# Minibinder mutations against the WIF domain of mouse Wnt inhibitory factor 1

Target, the WIF domain of mouse Wnt inhibitory factor 1: LWIDAHQARVLIGFEEDILIVSEGKMAPFTHDFRKAQQRMPAIPVNIHSMNFTWQAAGQAEYFYEFLSLRSLDKGIMADPTVNVPLLGTVPHKASVVQVGFPCLGKQDGVAAFEVNVIVMNSEGNTILRTPQNAIFFKTC

Starting binder: HRYLRELERFLNEMDEEIDRRLEELRRLLRRVGRNRRLRRIIERIIEILKEIQIPIMRILWTINQIQ

Structure prediction before any mutation:
Amino acid sequence: LWIDAHQARVLIGFEEDILIVSEGKMAPFTHDFRKAQQRMPAIPVNIHSMNFTWQAAGQAEYFYEFLSLRSLDKGIMADPTVNVPLLGTVPHKASVVQVGFPCLGKQDGVAAFEVNVIVMNSEGNTILRTPQNAIFFKTC
Amino acid sequence: HRYLRELERFLNEMDEEIDRRLEELRRLLRRVGRNRRLRRIIERIIEILKEIQIPIMRILWTINQIQ
Repeated sequence: LWIDAHQARVLIGFEEDILIVSEGKMAPFTHDFRKAQQRMPAIPVNIHSMNFTWQAAGQAEYFYEFLSLRSLDKGIMADPTVNVPLLGTVPHKASVVQVGFPCLGKQDGVAAFEVNVIVMNSEGNTILRTPQNAIFFKTC
Repeated sequence: HRYLRELERFLNEMDEEIDRRLEELRRLLRRVGRNRRLRRIIERIIEILKEIQIPIMRILWTINQIQ
């Protein structure tokens, strides 16, 4: 189980990987998320959404929940959106989640936003989560 | 420049300490169990600490965009 780091790199123009957890272990190319987040450029004006790939490996069932989809600058950008239910199962077939960044068009600037997601196993134990205070930036 | 690097270091240390305290509070929350009032107090403290981290991360992001 992982979030596709290649798409994250392509969309944000930053070649450092986001922390990825696979089968309860850190992937070998994961890096310090806190520092990567601080160095990450704002999502450019022309990128209105980003596609992430996810897949549950093996036969185990995994469940996800988006705990927060929140703009911290609601005058600039509305809350980020996802094209899947906020709670559901991680598909066993490689599938795409689209995260949207809806600029309001009223005020130009850089909006801070929060996307907070957890993944749980069939026992309800959280096996993967976005780091605390994972805040990202979108240029509108 | 040198001041901004020192501020960055200080703010990263502060954010890491808040993360450690949050982890301790989450562990305490699991042990408290059935005392609903104490659970609500701990949950509120956790929420406030997370809100404090937001401006810290905004400053850290800003510093790193200039450099």

All structures here are predicted, and each binding outcome is computed from the modelled interface rather than measured.

## L60I

L60I, in the binder's second helix, leaves predicted affinity about the same. Leucine and isoleucine both rest against target Q38, which suggests that either shape serves here. Nearby, binder N64 and Q65 lose hydrogen bonds to Q38, while binder E23 gains a salt bridge with target R129. The starting design remains the template, the best design so far and the one on which each new variant is built.

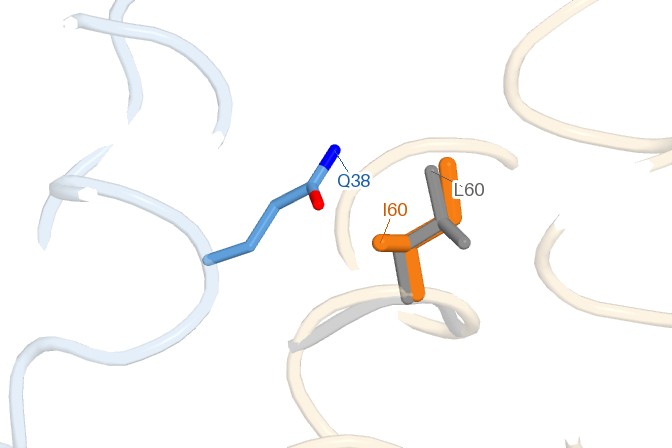
L60I beside target Q38, with the old side chain in gray, the new one in orange and target residues in blue. Throughout, dashed lines are the polar contacts of just the one model drawn; the text counts only contacts that most of the models share.

## D15S

D15S, in the first helix, makes little difference to predicted binding. The aspartate forms a salt bridge with target R34 and a hydrogen bond to target N133, whereas serine only hydrogen-bonds to R34. A negative charge at this position therefore seems dispensable. The template is unchanged.

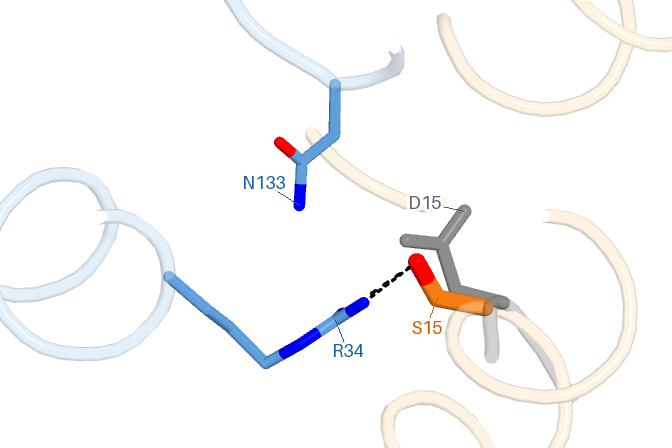
D15S with target R34 and N133.

## D15E, E16N and W61L

Together, D15E, E16N and W61L are predicted to weaken binding. In the template, binder W61 lies against target Q38, A42, V110 and F137 and hydrogen-bonds to the M40 backbone. Binder D15 pairs with target R34, which binder E16 only grazes. The variant cannot be placed reliably on the target and is dropped. Leucine lacks tryptophan's broad ring and its NH donor, a plausible cause, although the other mutations may contribute.

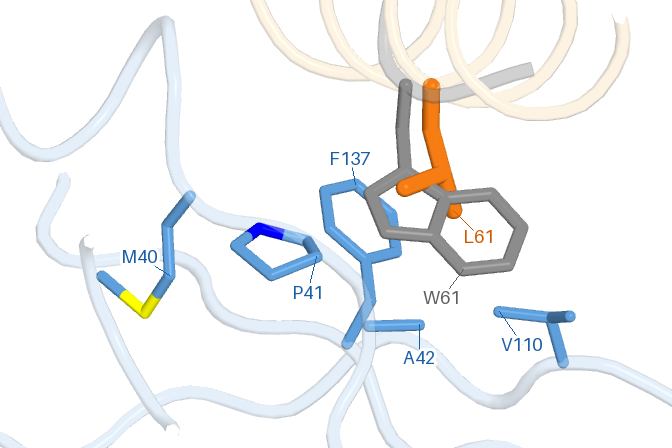
W61L near target M40, P41, A42, V110 and F137, with the old binder laid onto the new pose.

## M57I

M57I, in the second helix, is predicted to strengthen binding. Methionine contacts target I135, while isoleucine sits against both I135 and N133, and binder D15 loses its hydrogen bond to N133. A compact, branched hydrophobic side chain may fit this patch better than a long, flexible one. This variant becomes the template.

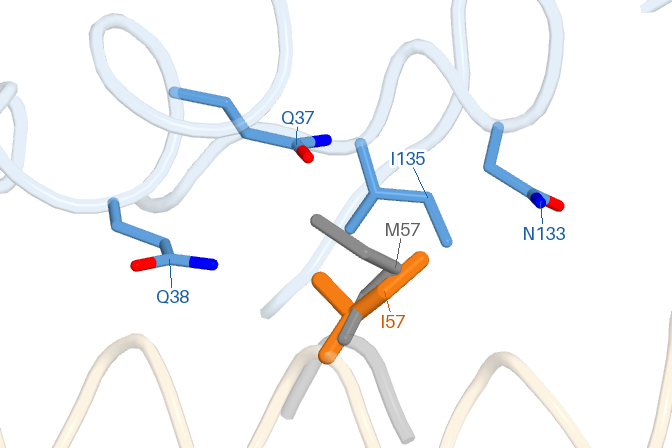
M57I among target Q37, Q38, N133 and I135.

## E8D, I45R and L60I

Predicted affinity decreases with E8D, I45R and L60I. Binder position 8 loses its marginal contact with target Q38, position 45 has no stable target contact in either form, and I60 still leans on Q38. Elsewhere, binder E16 loses a salt bridge with target R34 and binder D19 a hydrogen bond to target Q132, though other contacts form around Q132. These shifts single out no mutation, and none is kept.

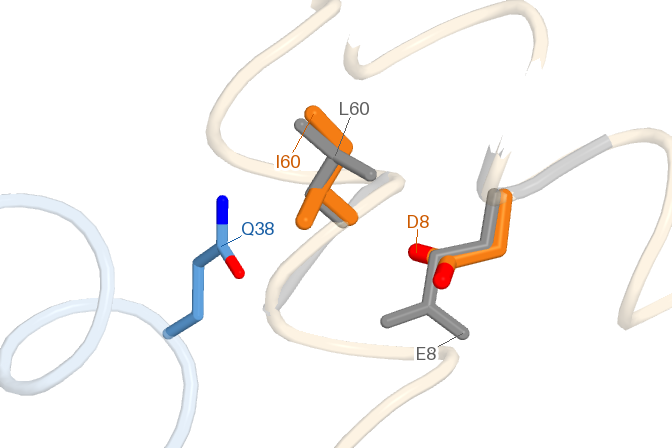
L60I and E8D around target Q38.

## E8D, N12Q, L22I and V32A

The first-helix mutations E8D, N12Q, L22I and V32A leave predicted binding essentially unchanged. Glutamine at binder position 12 preserves the hydrogen bond to target Q38, so either amide length appears workable. Binder positions 8, 22 and 32 have little or no target contact before or after. The template stays.

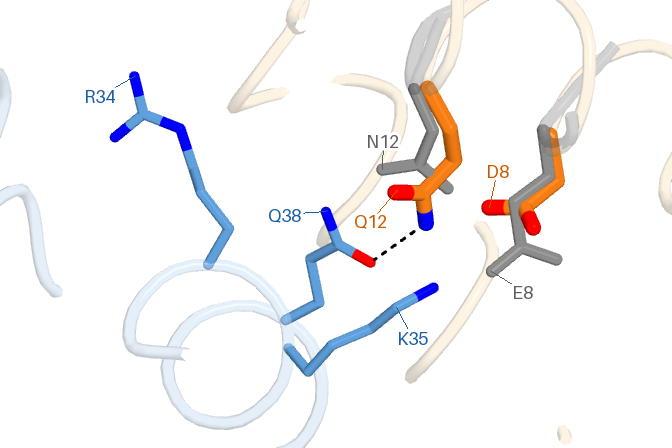
N12Q and E8D with target R34, K35 and Q38.

## D19H, N64T and Q65W

Combining D19H, N64T and Q65W is predicted to diminish binding. Histidine at binder position 19 gives up the aspartate's salt bridge with target R34 and its hydrogen bond to target Q132. Binder T64 still hydrogen-bonds to target Q38 but no longer packs against it. Binder W65 keeps the bonds to the target backbone and adds packing against R39, M40 and P41. The lost polar contacts may outweigh that added surface, and the variant is set aside.

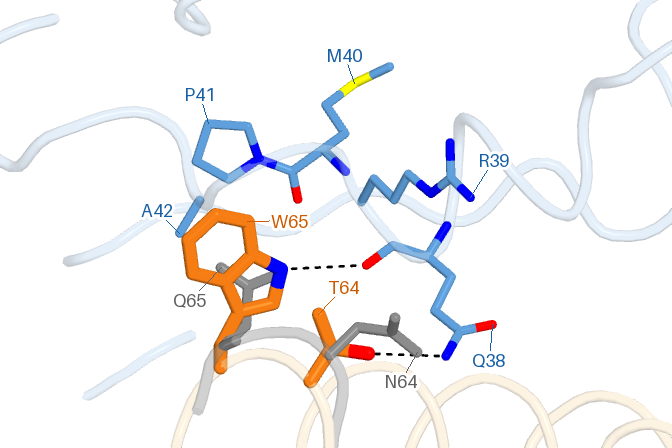
Q65W and N64T along target Q38, R39, M40, P41 and A42.

## E8D, D15S and R21I

With E8D, D15S and R21I, predicted affinity increases. Binder position 8 still only brushes target Q38, S15 gives up the salt bridge with target R34, and position 21 makes no lasting contact. Elsewhere, binder L22 settles against target Q132 and the backbone of binder K50 bonds to target N133, while several polar contacts disappear. The contacts do not clearly explain the gain, and D15S alone is neutral in the starting design. All three mutations enter the template.

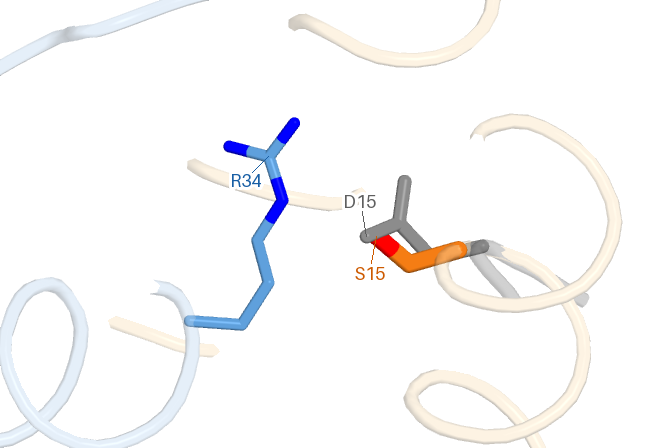
D15S next to target R34.

## H1N, F10E, L22I and L38A

H1N, F10E, L22I and L38A are predicted to boost binding slightly. Of these binder positions, only 22 touches the target, and isoleucine there makes less contact with target Q132 than leucine does. Position 1 at the N-terminus, 10 in the first helix and 38 in the second have no steady partner on the target, so the small gain has no evident interface explanation. All four are carried forward.

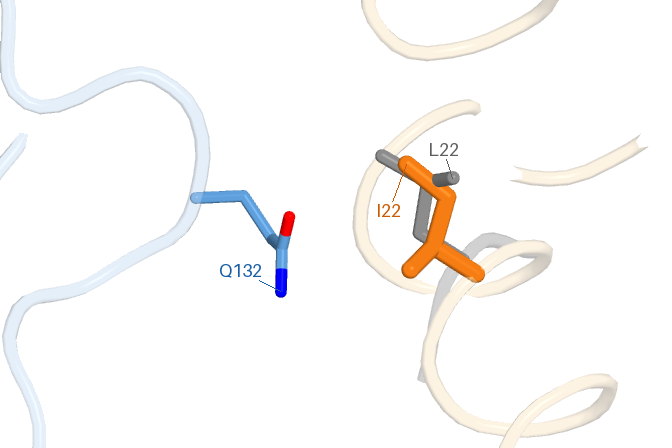
L22I beside target Q132.

## N12Q, R30K, K50Q and I59E

Predicted affinity holds steady with N12Q, R30K, K50Q and I59E. Binder Q12 keeps the hydrogen bond to target Q38. Binder Q50, like the lysine, lies against target Q132 and bonds to target N133 through its own backbone, which suggests that its charge matters little. Binder positions 30 and 59 stay out of contact. The template is retained.

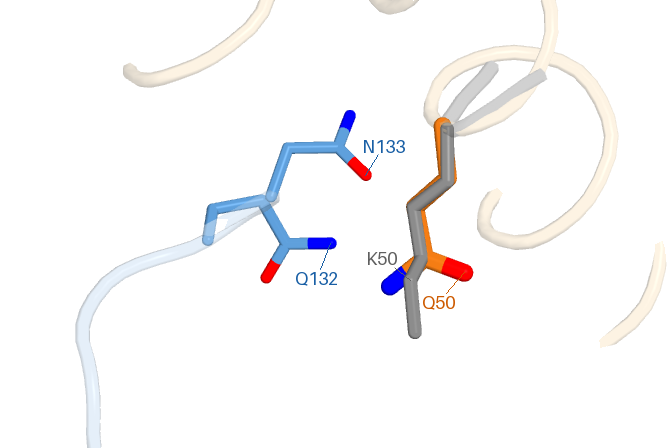
K50Q with target Q132 and N133.

## I22A

I22A has no appreciable effect on predicted binding. Both side chains only skim target Q132, so bulk seems unnecessary at this first-helix position. Binder D19 and Q53 gain hydrogen bonds to Q132, while binder I57 loses its contact with target I135. The template keeps isoleucine.

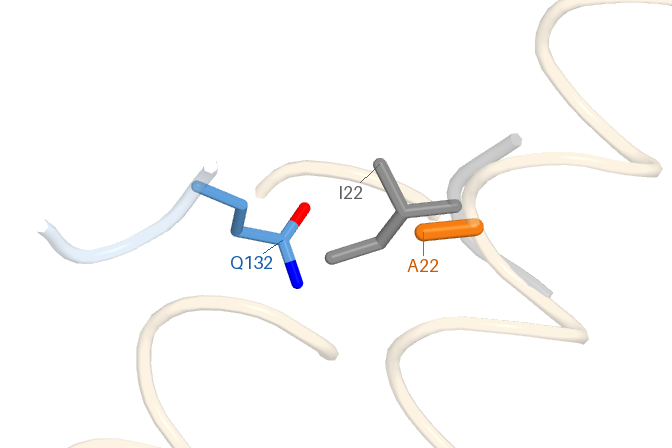
I22A near target Q132.

## R58K

R58K, in the second helix, is predicted to weaken binding. Lysine preserves the salt bridge with target D73 and even adds packing against target L72 and F137. Farther away, binder D19 replaces binder R26 as a hydrogen-bond partner of target Q132. The contacts offer no obvious cause, but arginine's flat guanidinium group may pair with the carboxylate better than lysine's amine does. Arginine stays.

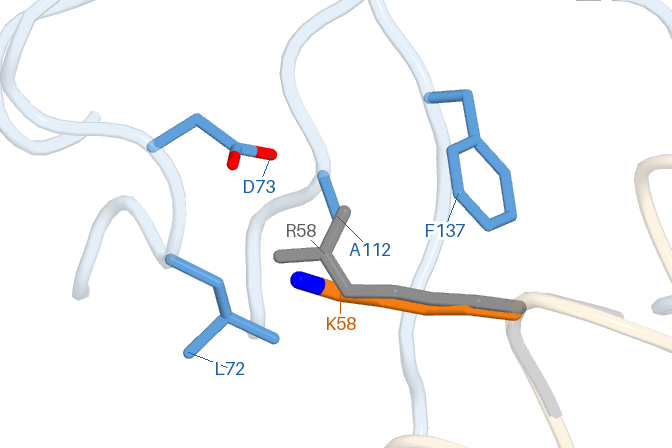
R58K among target L72, D73, A112 and F137.

## K50H, E51Q and N64L

Predicted affinity decreases sharply with K50H, E51Q and N64L, and the modelled placement is too uncertain to assign new contacts. In the template, binder K50 engages target Q132 and N133, binder E51 grazes target R70, and binder N64 both packs against and hydrogen-bonds to target Q38. A leucine side chain cannot form that bond, which may be part of the cost, but the three effects cannot be separated. The template stands.

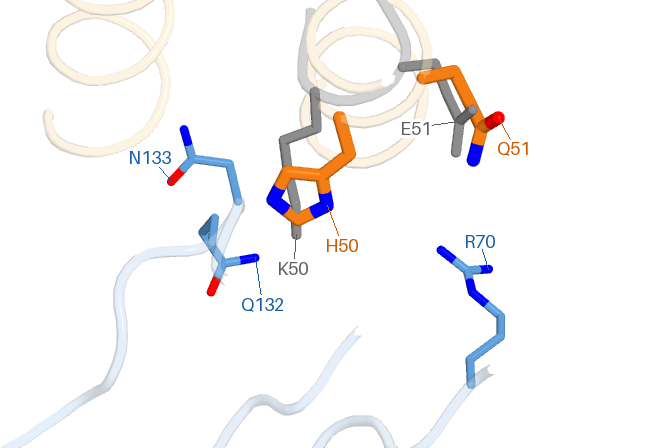
K50H and E51Q with target R70, Q132 and N133.

## I57L, I59E, L60I and T62E

A variant with I57L, I59E, L60I and T62E is predicted to bind about as well as the template, which it does not replace. Binder L57 covers target N133 and I135 as isoleucine does and also reaches R34, consistent with a site that accepts either branched side chain. Binder I60 stays against target Q38, and the new glutamates make no stable target contact.

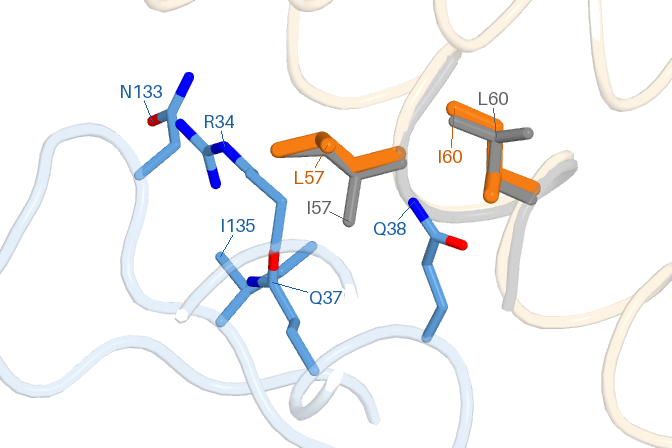
I57L and L60I with target R34, Q37, Q38, N133 and I135.

## D8E, S15D, I57M and L60I

D8E, S15D, I57M and L60I are predicted to diminish binding greatly. The first three restore starting residues. Binder D15 regains its bonds to target R34 and N133, and binder M57 touches both N133 and I135. However, binder K50 and Q53 lose their hydrogen bonds to N133, and binder I54 comes away from I135. The combination may disturb how the second helix sits, at a cost that the restored salt bridge does not repay. The variant is dropped.

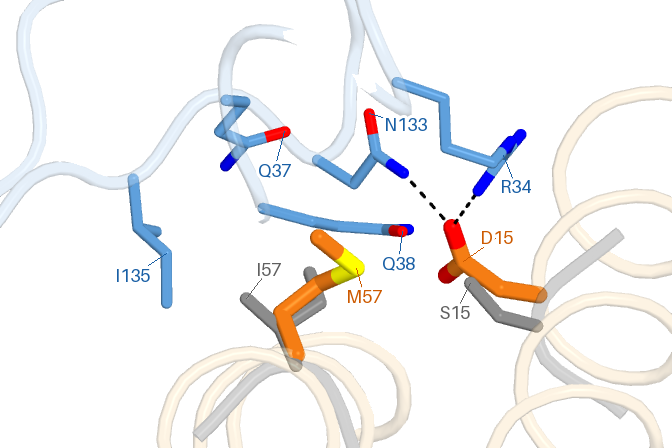
I57M and S15D with target R34, Q37, Q38, N133 and I135.

## I57Y, R58W and L60H

A large decrease in predicted affinity follows I57Y, R58W and L60H, with no dependable binding pose. Bulky rings replace the aliphatic side chains that meet target N133, I135 and Q38, and tryptophan removes the charge that pairs with target D73. Crowding and the missing salt bridge are both plausible causes. None of these mutations is kept.

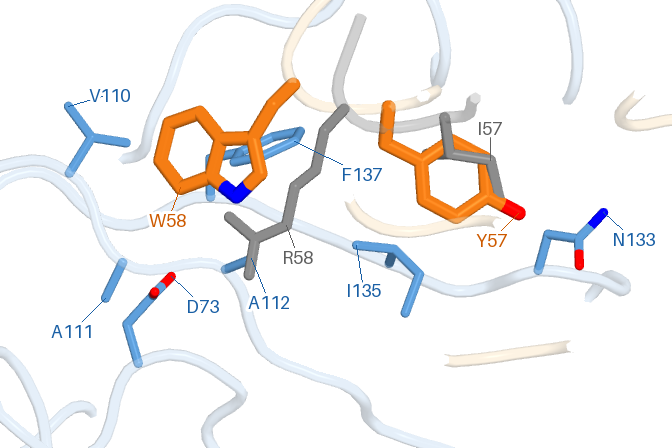
R58W and I57Y near target D73, V110, N133, I135 and F137.

## Q53H, I57N, R58Y and Q65H

Q53H, I57N, R58Y and Q65H are predicted to weaken binding severely. The new pose is unreliable, so only the template's contacts offer clues. Asparagine puts a polar group where binder I57 meets hydrophobic target I135, and tyrosine cannot form a salt bridge with target D73. The histidines may also fail to reproduce the glutamines' hydrogen bonds to target N133 and the backbone of target Q38 and M40. The template is unchanged.

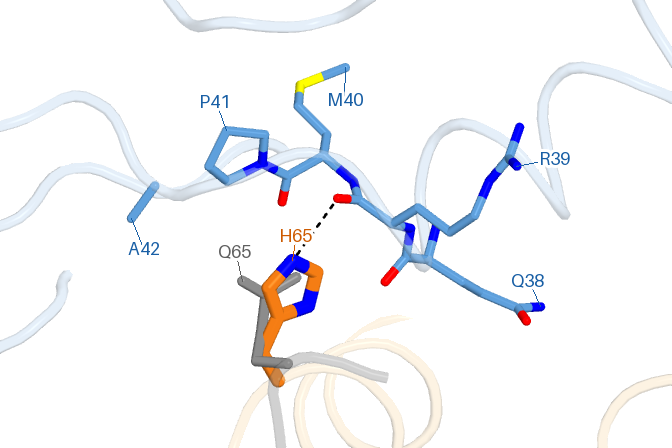
Q65H along target Q38, R39, M40, P41 and A42.

## N12Q, E13R, I21E and L60I

With N12Q, E13R, I21E and L60I, predicted affinity decreases. Binder Q12 and I60 maintain their contacts with target Q38, and positions 13 and 21 remain off the interface. Binder I57 loses its packing against target I135, and binder Q65 its bond to the Q38 backbone. Since N12Q and L60I both appear in neutral variants, the charge changes may act indirectly, though nothing isolates them. The variant is not adopted.

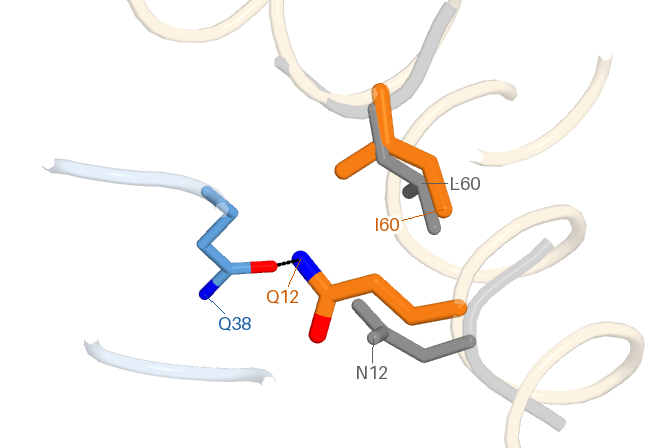
N12Q and L60I around target Q38.

## R26E, Q53N and W61I

R26E, Q53N and W61I are predicted to diminish binding markedly, and the variant finds no trustworthy pose. In the template, binder R26 hydrogen-bonds to target Q132 but sits near the like-charged target R129, so glutamate could in principle relieve a repulsion. Any such benefit is apparently outweighed. Q53N shortens a hydrogen-bond partner of target N133, and W61I removes the ring that spans target Q38, A42, V110 and F137. The template stays.

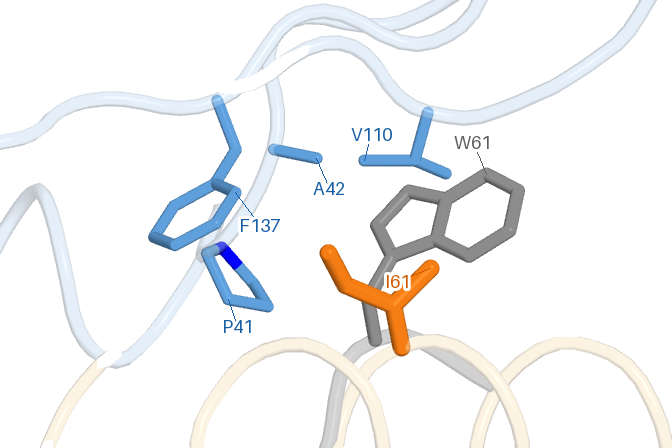
W61I near target P41, A42, V110 and F137, with the old binder laid onto the new pose.

## The final design and what the target favors

The best design overall is the last template: NRYLRELDRELNEMSEEIDRIIEELRRLLRRVGRNRRARRIIERIIEILKEIQIPIIRILWTINQIQ

It carries M57I, then E8D, D15S and R21I, then H1N, F10E, L22I and L38A. Its predicted binding is far stronger than that of the starting design, and the modelled interface is moderately confident.

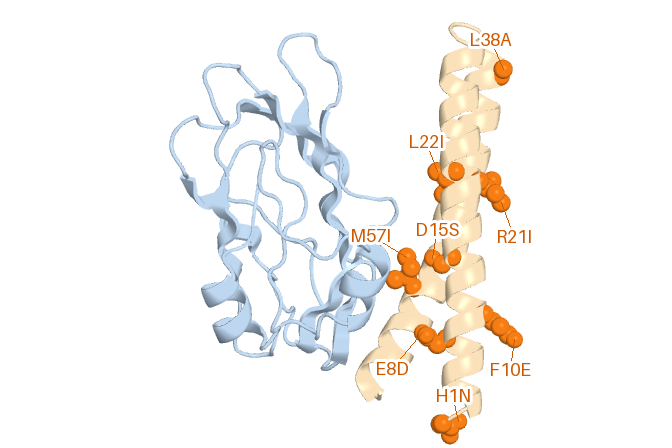
The final complex, with the target in pale blue, the binder in pale orange and side chains that differ from the start as orange spheres.

The predictions favor an interface carried mainly by the binder's second helix. Position 57 suits a branched aliphatic residue, isoleucine or leucine, against target N133 and I135, with binder I54 packing alongside. Position 58 favors arginine over lysine opposite target D73. Tryptophan appears important at 61, where it covers a largely hydrophobic patch and bonds to the target M40 backbone, although its replacements are tested only alongside other mutations.

Around this core, the favored designs keep polar partners: binder N12, N64 and Q65 for target Q38 and the nearby backbone, binder Q53 and the K50 backbone for target N133, and binder D19 for target R34. Binder position 60 accepts leucine or isoleucine, 22 tolerates alanine, and 15 needs no charge.

The predictions disfavor combinations that put rings or polar groups at 57, remove the charge at 58, shrink W61 or strip polar contacts from 19 and 64. Extra packing or an added salt bridge does not by itself mean higher predicted affinity.